Edits to a minibinder against a bacterial manganese transport regulator

The binder covers a mostly helical surface of the manganese transport regulator, where leucines, isoleucines and a tyrosine lie among acidic and basic side chains. It is a 91-residue minibinder that faces this surface with its second and fourth helices. Nothing here was tested in an assay: the structures and all effects on binding are predictions from a model.

Target sequence: MEKPALTDAIQDYLREIYKLGSEEDPVSVTALAKRLGVSPASASAMVKKLAALGLAEHRPYGGVTLTAAGERVALEIIRHHRLLELYLAETLGLDIDDVHDEAERLEHAISEELEAKIDRALGYPTHDPHGDPIPDRDLKWPQSAAAASSRRAKRSPRSFTR

Starting binder sequence: MEREYSIEELIEFFEKLRDEGALSERERSILENLISRLRDSGLESIPVDESILEKIREYARKKKKGEASPEDRAQFLLAVAAVSLKLLEAR

A model of the two together, with the target as the first chain:
Amino acid sequence: MEKPALTDAIQDYLREIYKLGSEEDPVSVTALAKRLGVSPASASAMVKKLAALGLAEHRPYGGVTLTAAGERVALEIIRHHRLLELYLAETLGLDIDDVHDEAERLEHAISEELEAKIDRALGYPTHDPHGDPIPDRDLKWPQSAAAASSRRAKRSPRSFTR
Amino acid sequence: MEREYSIEELIEFFEKLRDEGALSERERSILENLISRLRDSGLESIPVDESILEKIREYARKKKKGEASPEDRAQFLLAVAAVSLKLLEAR
Repeated sequence: MEKPALTDAIQDYLREIYKLGSEEDPVSVTALAKRLGVSPASASAMVKKLAALGLAEHRPYGGVTLTAAGERVALEIIRHHRLLELYLAETLGLDIDDVHDEAERLEHAISEELEAKIDRALGYPTHDPHGDPIPDRDLKWPQSAAAASSRRAKRSPRSFTR
Repeated sequence: MEREYSIEELIEFFEKLRDEGALSERERSILENLISRLRDSGLESIPVDESILEKIREYARKKKKGEASPEDRAQFLLAVAAVSLKLLEAR
């Protein structure tokens, strides 16, 4: 896959556009700038760059939406980061706050092969140590913690209670 | 390529790096945690990829020379985590 090396800034924007999209769709450039702590001019420039990369769509007065490709990248970034936080907390005994900074640095260095090994070793976790959901390998969200619990049965005849 | 390392070899390896004095207190604490778990494992040996241990050694060298980058520290943490995972898998 010709996956370009996305800068930290591009990744932050995609993640935050995705998150804001649950509150406001399309996402305004002003809301995005406020969330990221940058000027509206900087946010506008980055949104144009995301559009040129095919990861977002920006209309002059309609805000920003992620393309299907942009949404996939955002979910991959979220999954990558949350899996890594859980892994480092469990294998190194780090405080969750300490591991966050390390996870941000590491996410650029971890391969998809290593991510898959981490996912399996942790037992395919659905939530990180803070209770935030982790997208699965197909980039699908688990339900909320309560909904995920009710969904654990999945109505399978083979004893969902396990 | 993985090879079998005795638990004693691994403890000695990590103790040496911890004791060199170049690592931060947090980094030493991480190694102490792994050393403790190795001692308490009840195992004789575990398989570890030699390149993982080399990454750990390389970080300590760079840290000693003041040349370690944030990315080098990230690779160190991943390598230590990988040894910890091998220990957990061997149970």

All edits are in the binder. Each mutant is made from the working design, the best sequence up to that point, and is compared with it.

1. L85M, in helix 4, is favored by the calculation. Binder Leu85 packs against target Tyr87 and Ala121, and methionine keeps these contacts while also reaching Thr91. Its flexible, unbranched chain probably fits this largely nonpolar patch more closely, although contacts also shift elsewhere. The edit enters the working design.

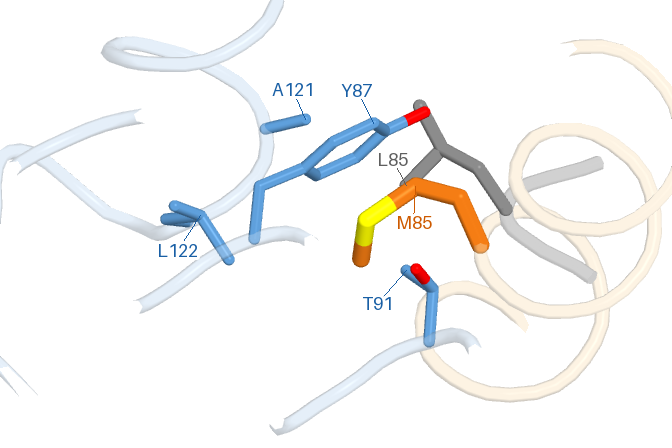
L85M beside target Tyr87, Thr91, Ala121 and Leu122, with the old side chain gray, the new one orange and target residues blue. In every panel, a dashed line is a polar contact in that particular model; the text counts only contacts that most of the models share.

2. The predicted effect of P70E, in helix 4, is positive. The proline has no stable contact with the target, whereas glutamate forms a salt bridge with target Arg105, against which binder Arg73 now packs as well. Pairing this positive charge with an acid plausibly explains the gain, and Glu70 is carried forward.

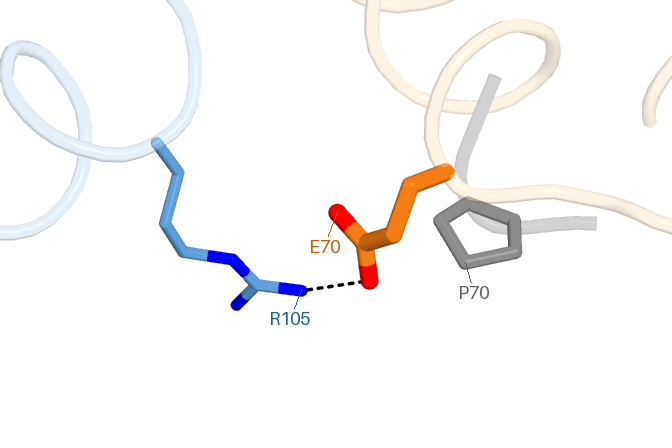
P70E with target Arg105.

3. R73Q, in helix 4, is strongly disfavored. Binder Arg73 forms a salt bridge with target Glu102 and lies against Arg105 despite their like charges. The shorter, neutral glutamine loses Glu102 and only grazes Arg105, and the bridge from binder Glu70 disappears too. Position 73 appears to support a small polar network.

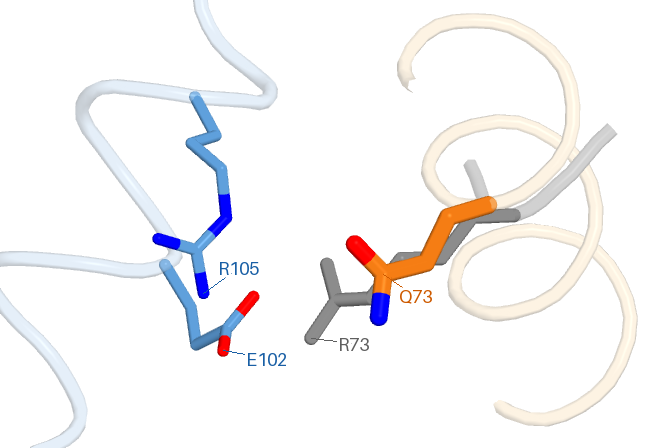
R73Q with target Glu102 and Arg105.

4. The mutant combining I30V and R37M in helix 2 with R73Y ranks lower. Valine keeps the contact of Ile30 with target Leu92 but loses Leu94. Methionine gives up the hydrogen bonds from Arg37 to the backbone of target Glu90 and Thr91. Tyrosine trades the salt bridge to target Glu102 for a hydrogen bond and packs against Glu102 and Arg105. The loss cannot be assigned to any one edit.

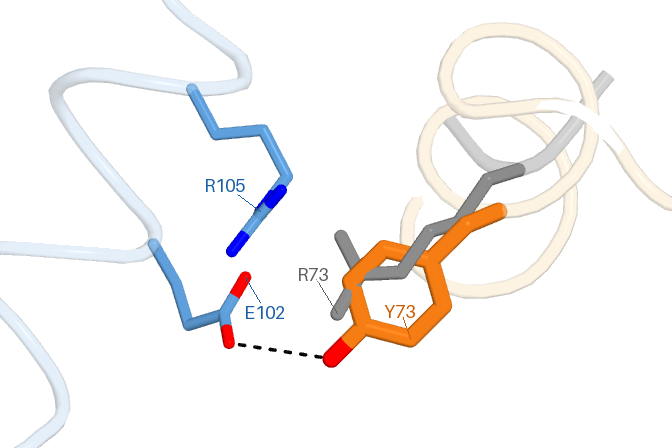
R73Y with target Glu102 and Arg105.

5. L78N, in helix 4, is predicted to be highly deleterious. Binder Leu78 rests on target Ile110, while asparagine makes only glancing contact with Tyr87, Ile110 and Leu114. A polar amide is probably a poor match here, since it must shed water and gains no hydrogen bond to the target in return.

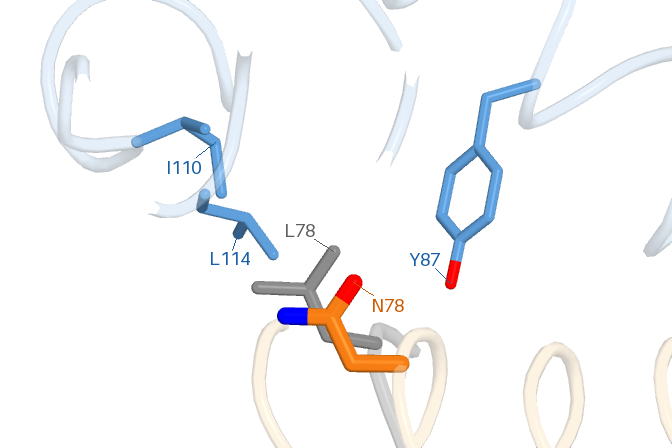
L78N among target Tyr87, Ile110 and Leu114.

6. For M85Y, the predicted effect is negative. In the working design, binder Met85 packs against target Thr91 and Ala121, and tyrosine retains only Ala121. The rigid ring seems less able than methionine to follow this surface.

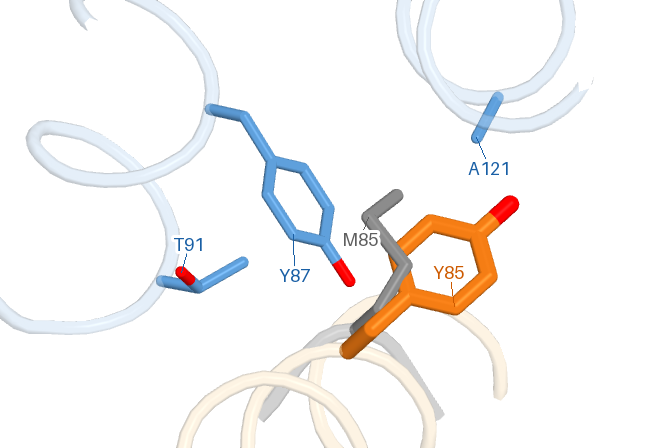
M85Y with target Tyr87, Thr91 and Ala121.

7. The calculation disfavors R26Q, in helix 2. Binder Arg26 forms salt bridges with target Asp98 and Glu102, whereas glutamine simply lies against Leu94. Some packing by helix 4 is lost as well. The attraction to the acids apparently outweighs any repulsion between the arginine and nearby target Arg105.

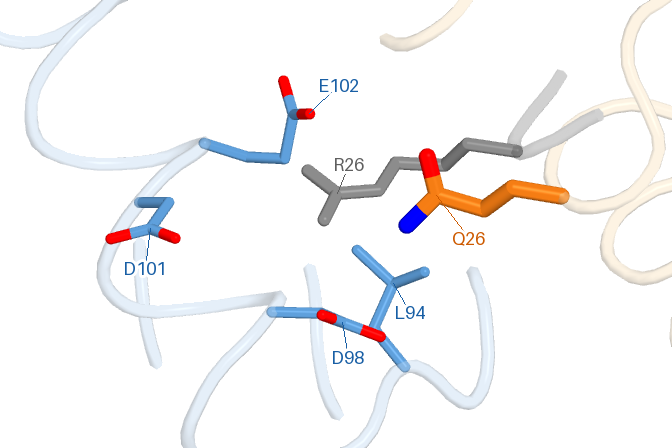
R26Q with target Leu94, Asp98, Asp101 and Glu102.

8. Together, R26M, E70K and L88F rank far lower. Binder Met26 cannot keep the bridges to target Asp98 and Glu102, and Lys70 puts a positive charge against target Arg105 where there was an ion pair. In helix 4, binder Leu88 only brushes target Glu90, and phenylalanine finds no lasting contact. The lost charge pairing is a likely cause, though the edits are not separated.

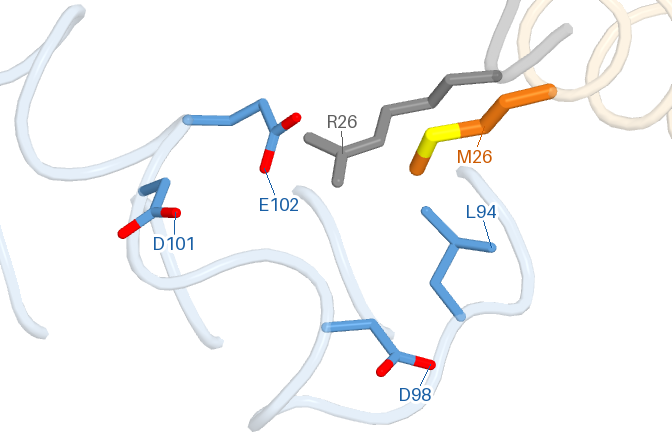
R26M with target Leu94, Asp98, Asp101 and Glu102.

9. A74Y, in helix 4, is predicted to be deleterious. The alanine sits lightly against target Leu106 and Ala109. Tyrosine packs against Arg105 and Leu106 and hydrogen-bonds to the Arg105 backbone, but binder Arg73 and Leu77 lose their own packing on those residues. The large ring may gain its contacts at its neighbors' expense.

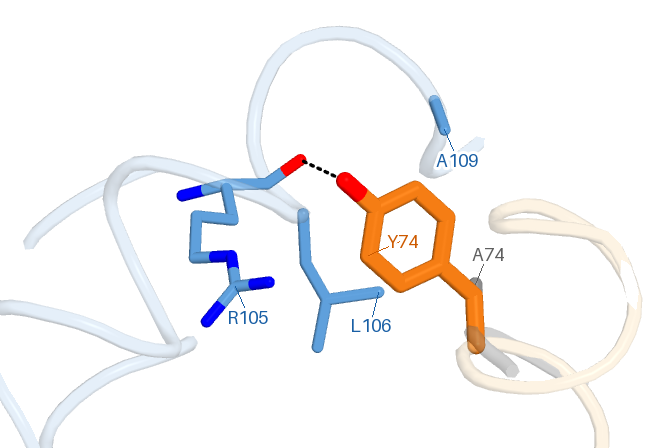
A74Y with target Arg105, Leu106 and Ala109.

10. A81G, in helix 4, ranks lower. Binder Ala81 nestles against target Tyr87, Thr91 and Leu92, which glycine scarcely reaches. Removing the methyl group probably leaves a gap, and glycine also tends to destabilize helices. A new contact between binder Leu78 and target Leu114 does not compensate.

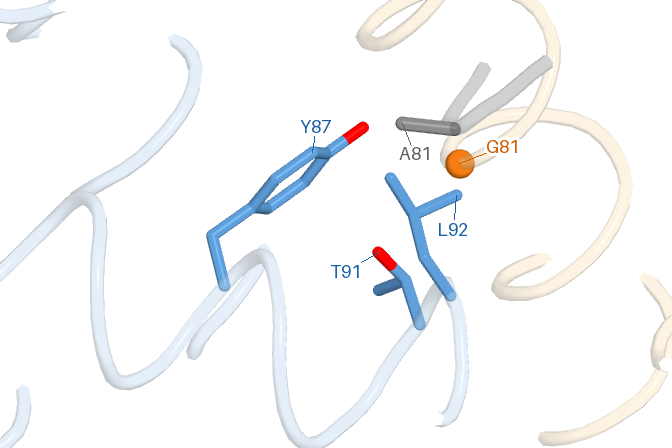
A81G with target Tyr87, Thr91 and Leu92.

11. The combination of R26Y, R37Q and M85T is strongly disfavored. It replaces the binder residues that bridge to target Asp98 and Glu102, hydrogen-bond to the Glu90 and Thr91 backbone, and pack against Thr91 and Ala121, respectively. The model cannot place this mutant on the target reliably, so neither its contacts nor the share of each edit can be judged.

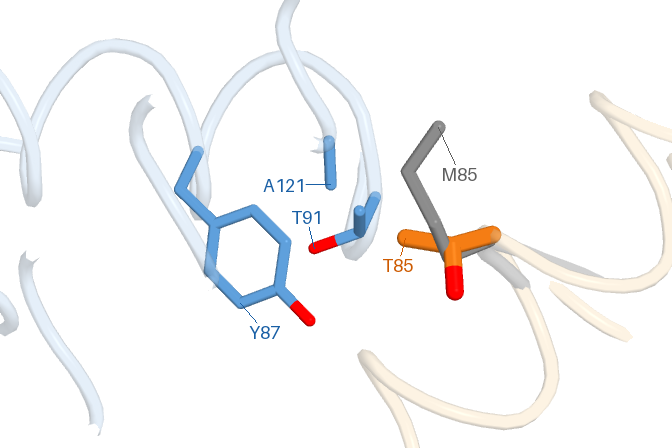
M85T, with the mutant laid onto the earlier design's pose, beside target Tyr87, Thr91 and Ala121.

12. A82R, in helix 4, is predicted to be neutral. Alanine and arginine alike make only marginal contact with target Tyr87, suggesting that the longer side chain finds room but no partner. The working design keeps Ala82.

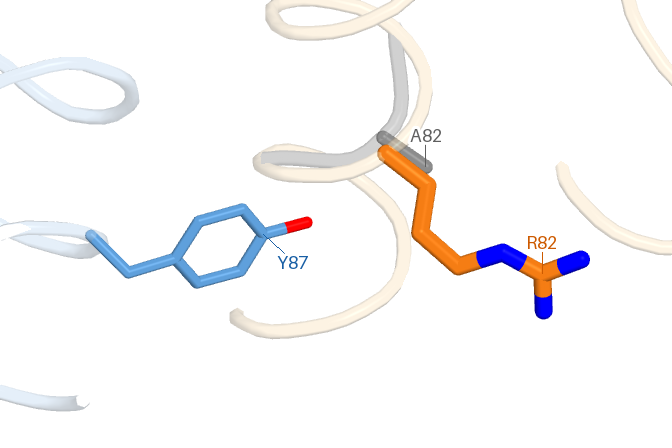
A82R near target Tyr87.

13. R37M, R73Y and L77M together are predicted to be beneficial, and all are carried forward. Binder Met37 packs against target Thr91 in place of the arginine's backbone hydrogen bonds. Tyr73 again hydrogen-bonds to target Glu102 and packs against Glu102 and Arg105. In helix 4, Met77 keeps the leucine's contact with target Leu106 but leaves Leu92. The binder shifts on the surface: its Asn33 gains a hydrogen bond to the target Leu92 backbone, its Leu78 adds target Leu106 and Ala109, and its Ala81 and Ser84 move off Thr91. Mutant 4 shares R37M and R73Y, so the opposite outcome points to keeping Ile30, adding Met77, or both.

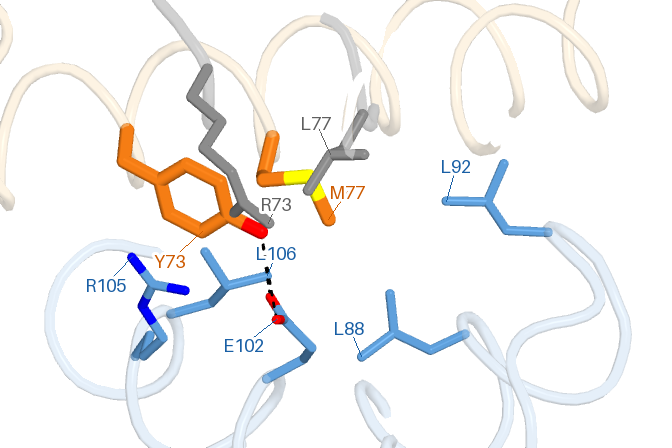
R73Y and L77M with target Leu88, Leu92, Glu102, Arg105 and Leu106.

14. With E70P, K86L and E89D, all in helix 4, the ranking is essentially unchanged. Binder Pro70 gives up the salt bridge to target Arg105. Leu86 removes a positive charge near target Lys117 without making a stable contact. Asp89 forms a bridge to target Arg120, which the glutamate only skims. The gains and losses may cancel, and the edits are not retained.

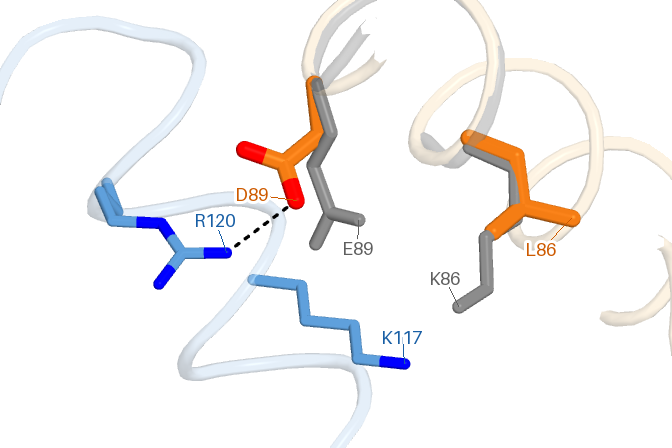
E89D and K86L with target Lys117 and Arg120.

15. The predicted effect of Y73F is strongly negative. Phenylalanine still packs against target Arg105, but both the hydrogen bond and the packing with Glu102 are gone, and binder Leu78 loses target Leu106. Since the edit removes only a hydroxyl, the result agrees with mutant 3 in suggesting that position 73 needs a polar group that reaches Glu102.

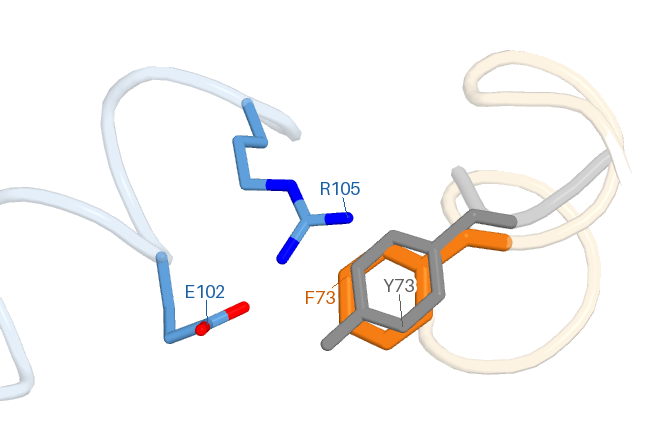
Y73F with target Glu102 and Arg105.

16. The mutant carrying Y73A, A82W and E89W ranks far lower. It removes the binder side chain that engages target Glu102 and Arg105, and adds bulky rings at positions in light contact with target Leu114 (position 82) and with Lys117 and Arg120 (position 89). No dependable binding arrangement emerges. Losing Tyr73 could be enough, given mutant 15, but the tryptophans may contribute.

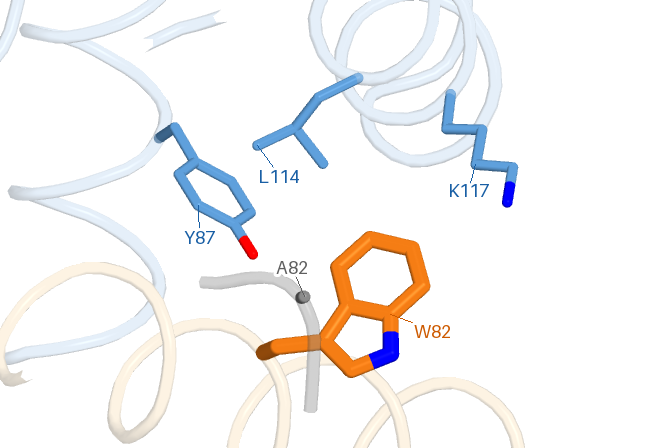
A82W with target Tyr87, Leu114 and Lys117.

17. M85L, which restores the starting residue, is disfavored by the calculation. In the shifted arrangement, binder Met85 packs against target Tyr87, Lys117, Ile118 and Ala121, and leucine exchanges Ala121 for Leu114. That exchange alone hardly explains the result, but the preference for methionine matches mutant 1.

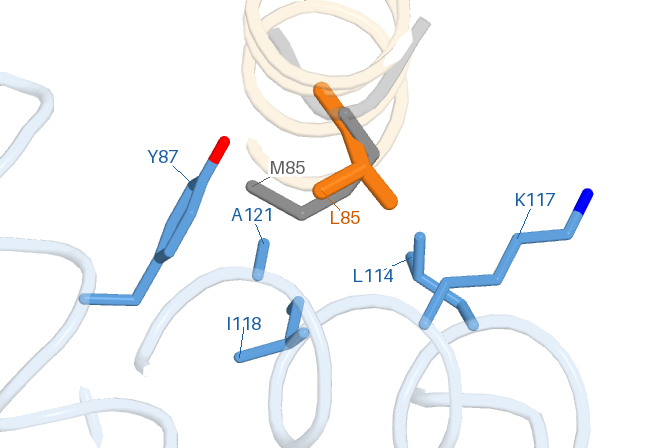
M85L among target Tyr87, Leu114, Lys117, Ile118 and Ala121.

18. A81G, now made in the updated working design, is predicted to be highly deleterious. The alanine's packing against target Tyr87 gives way to a hydrogen bond from the glycine backbone. Binder Ser84 loses its own hydrogen bond to Tyr87, and binder Leu78 loses target Leu106 and Ile110. The methyl group appears to help seat this whole stretch of helix.

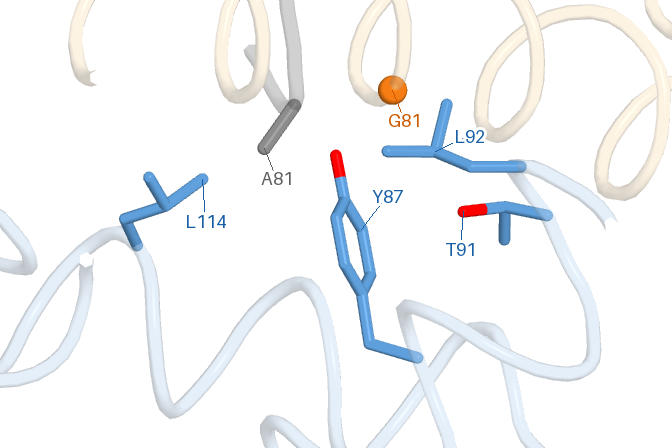
A81G with target Tyr87, Thr91, Leu92 and Leu114.

The best design overall is mutant 13, which carries R37M, P70E, R73Y, L77M and L85M. It ranks far higher than the starting design, and its interface is predicted with confidence.

Final binder sequence: MEREYSIEELIEFFEKLRDEGALSERERSILENLISMLRDSGLESIPVDESILEKIREYARKKKKGEASEEDYAQFMLAVAAVSMKLLEAR

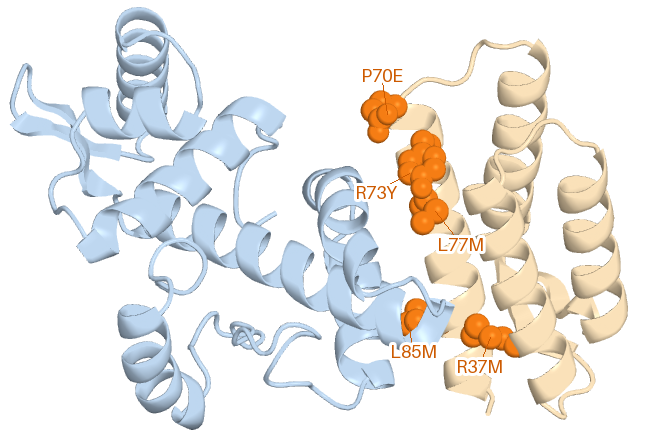
The final complex, with the target pale blue, the binder pale orange and the side chains that differ from the start as orange spheres.

Against this target, the predictions favor a closely fitted nonpolar face on helix 4. Binder Leu78 covers target Leu106, Ala109, Ile110 and Leu114, and Ala81 sits against target Tyr87, which also accepts or donates a hydrogen bond with binder Ser84. At position 85, facing target Tyr87, Lys117, Ile118 and Ala121, flexible methionine is preferred to leucine or tyrosine. Binder Ile30 on target Leu92 and Leu94, Met37 on Thr91 and Met77 on Leu106 extend the packing, although their individual contributions are not isolated.

At the charged part of the site, the predictions favor arginine at binder position 26 for target Asp98 and Glu102, and a long hydrogen-bond donor at 73 that reaches Glu102, such as tyrosine or arginine. Glutamate at 70 is favored opposite target Arg105, though it can be lost without net cost alongside K86L and E89D. The calculation advises against glutamine at 26, glutamine or phenylalanine at 73, a large ring at 74, a polar amide at 78 and glycine at 81.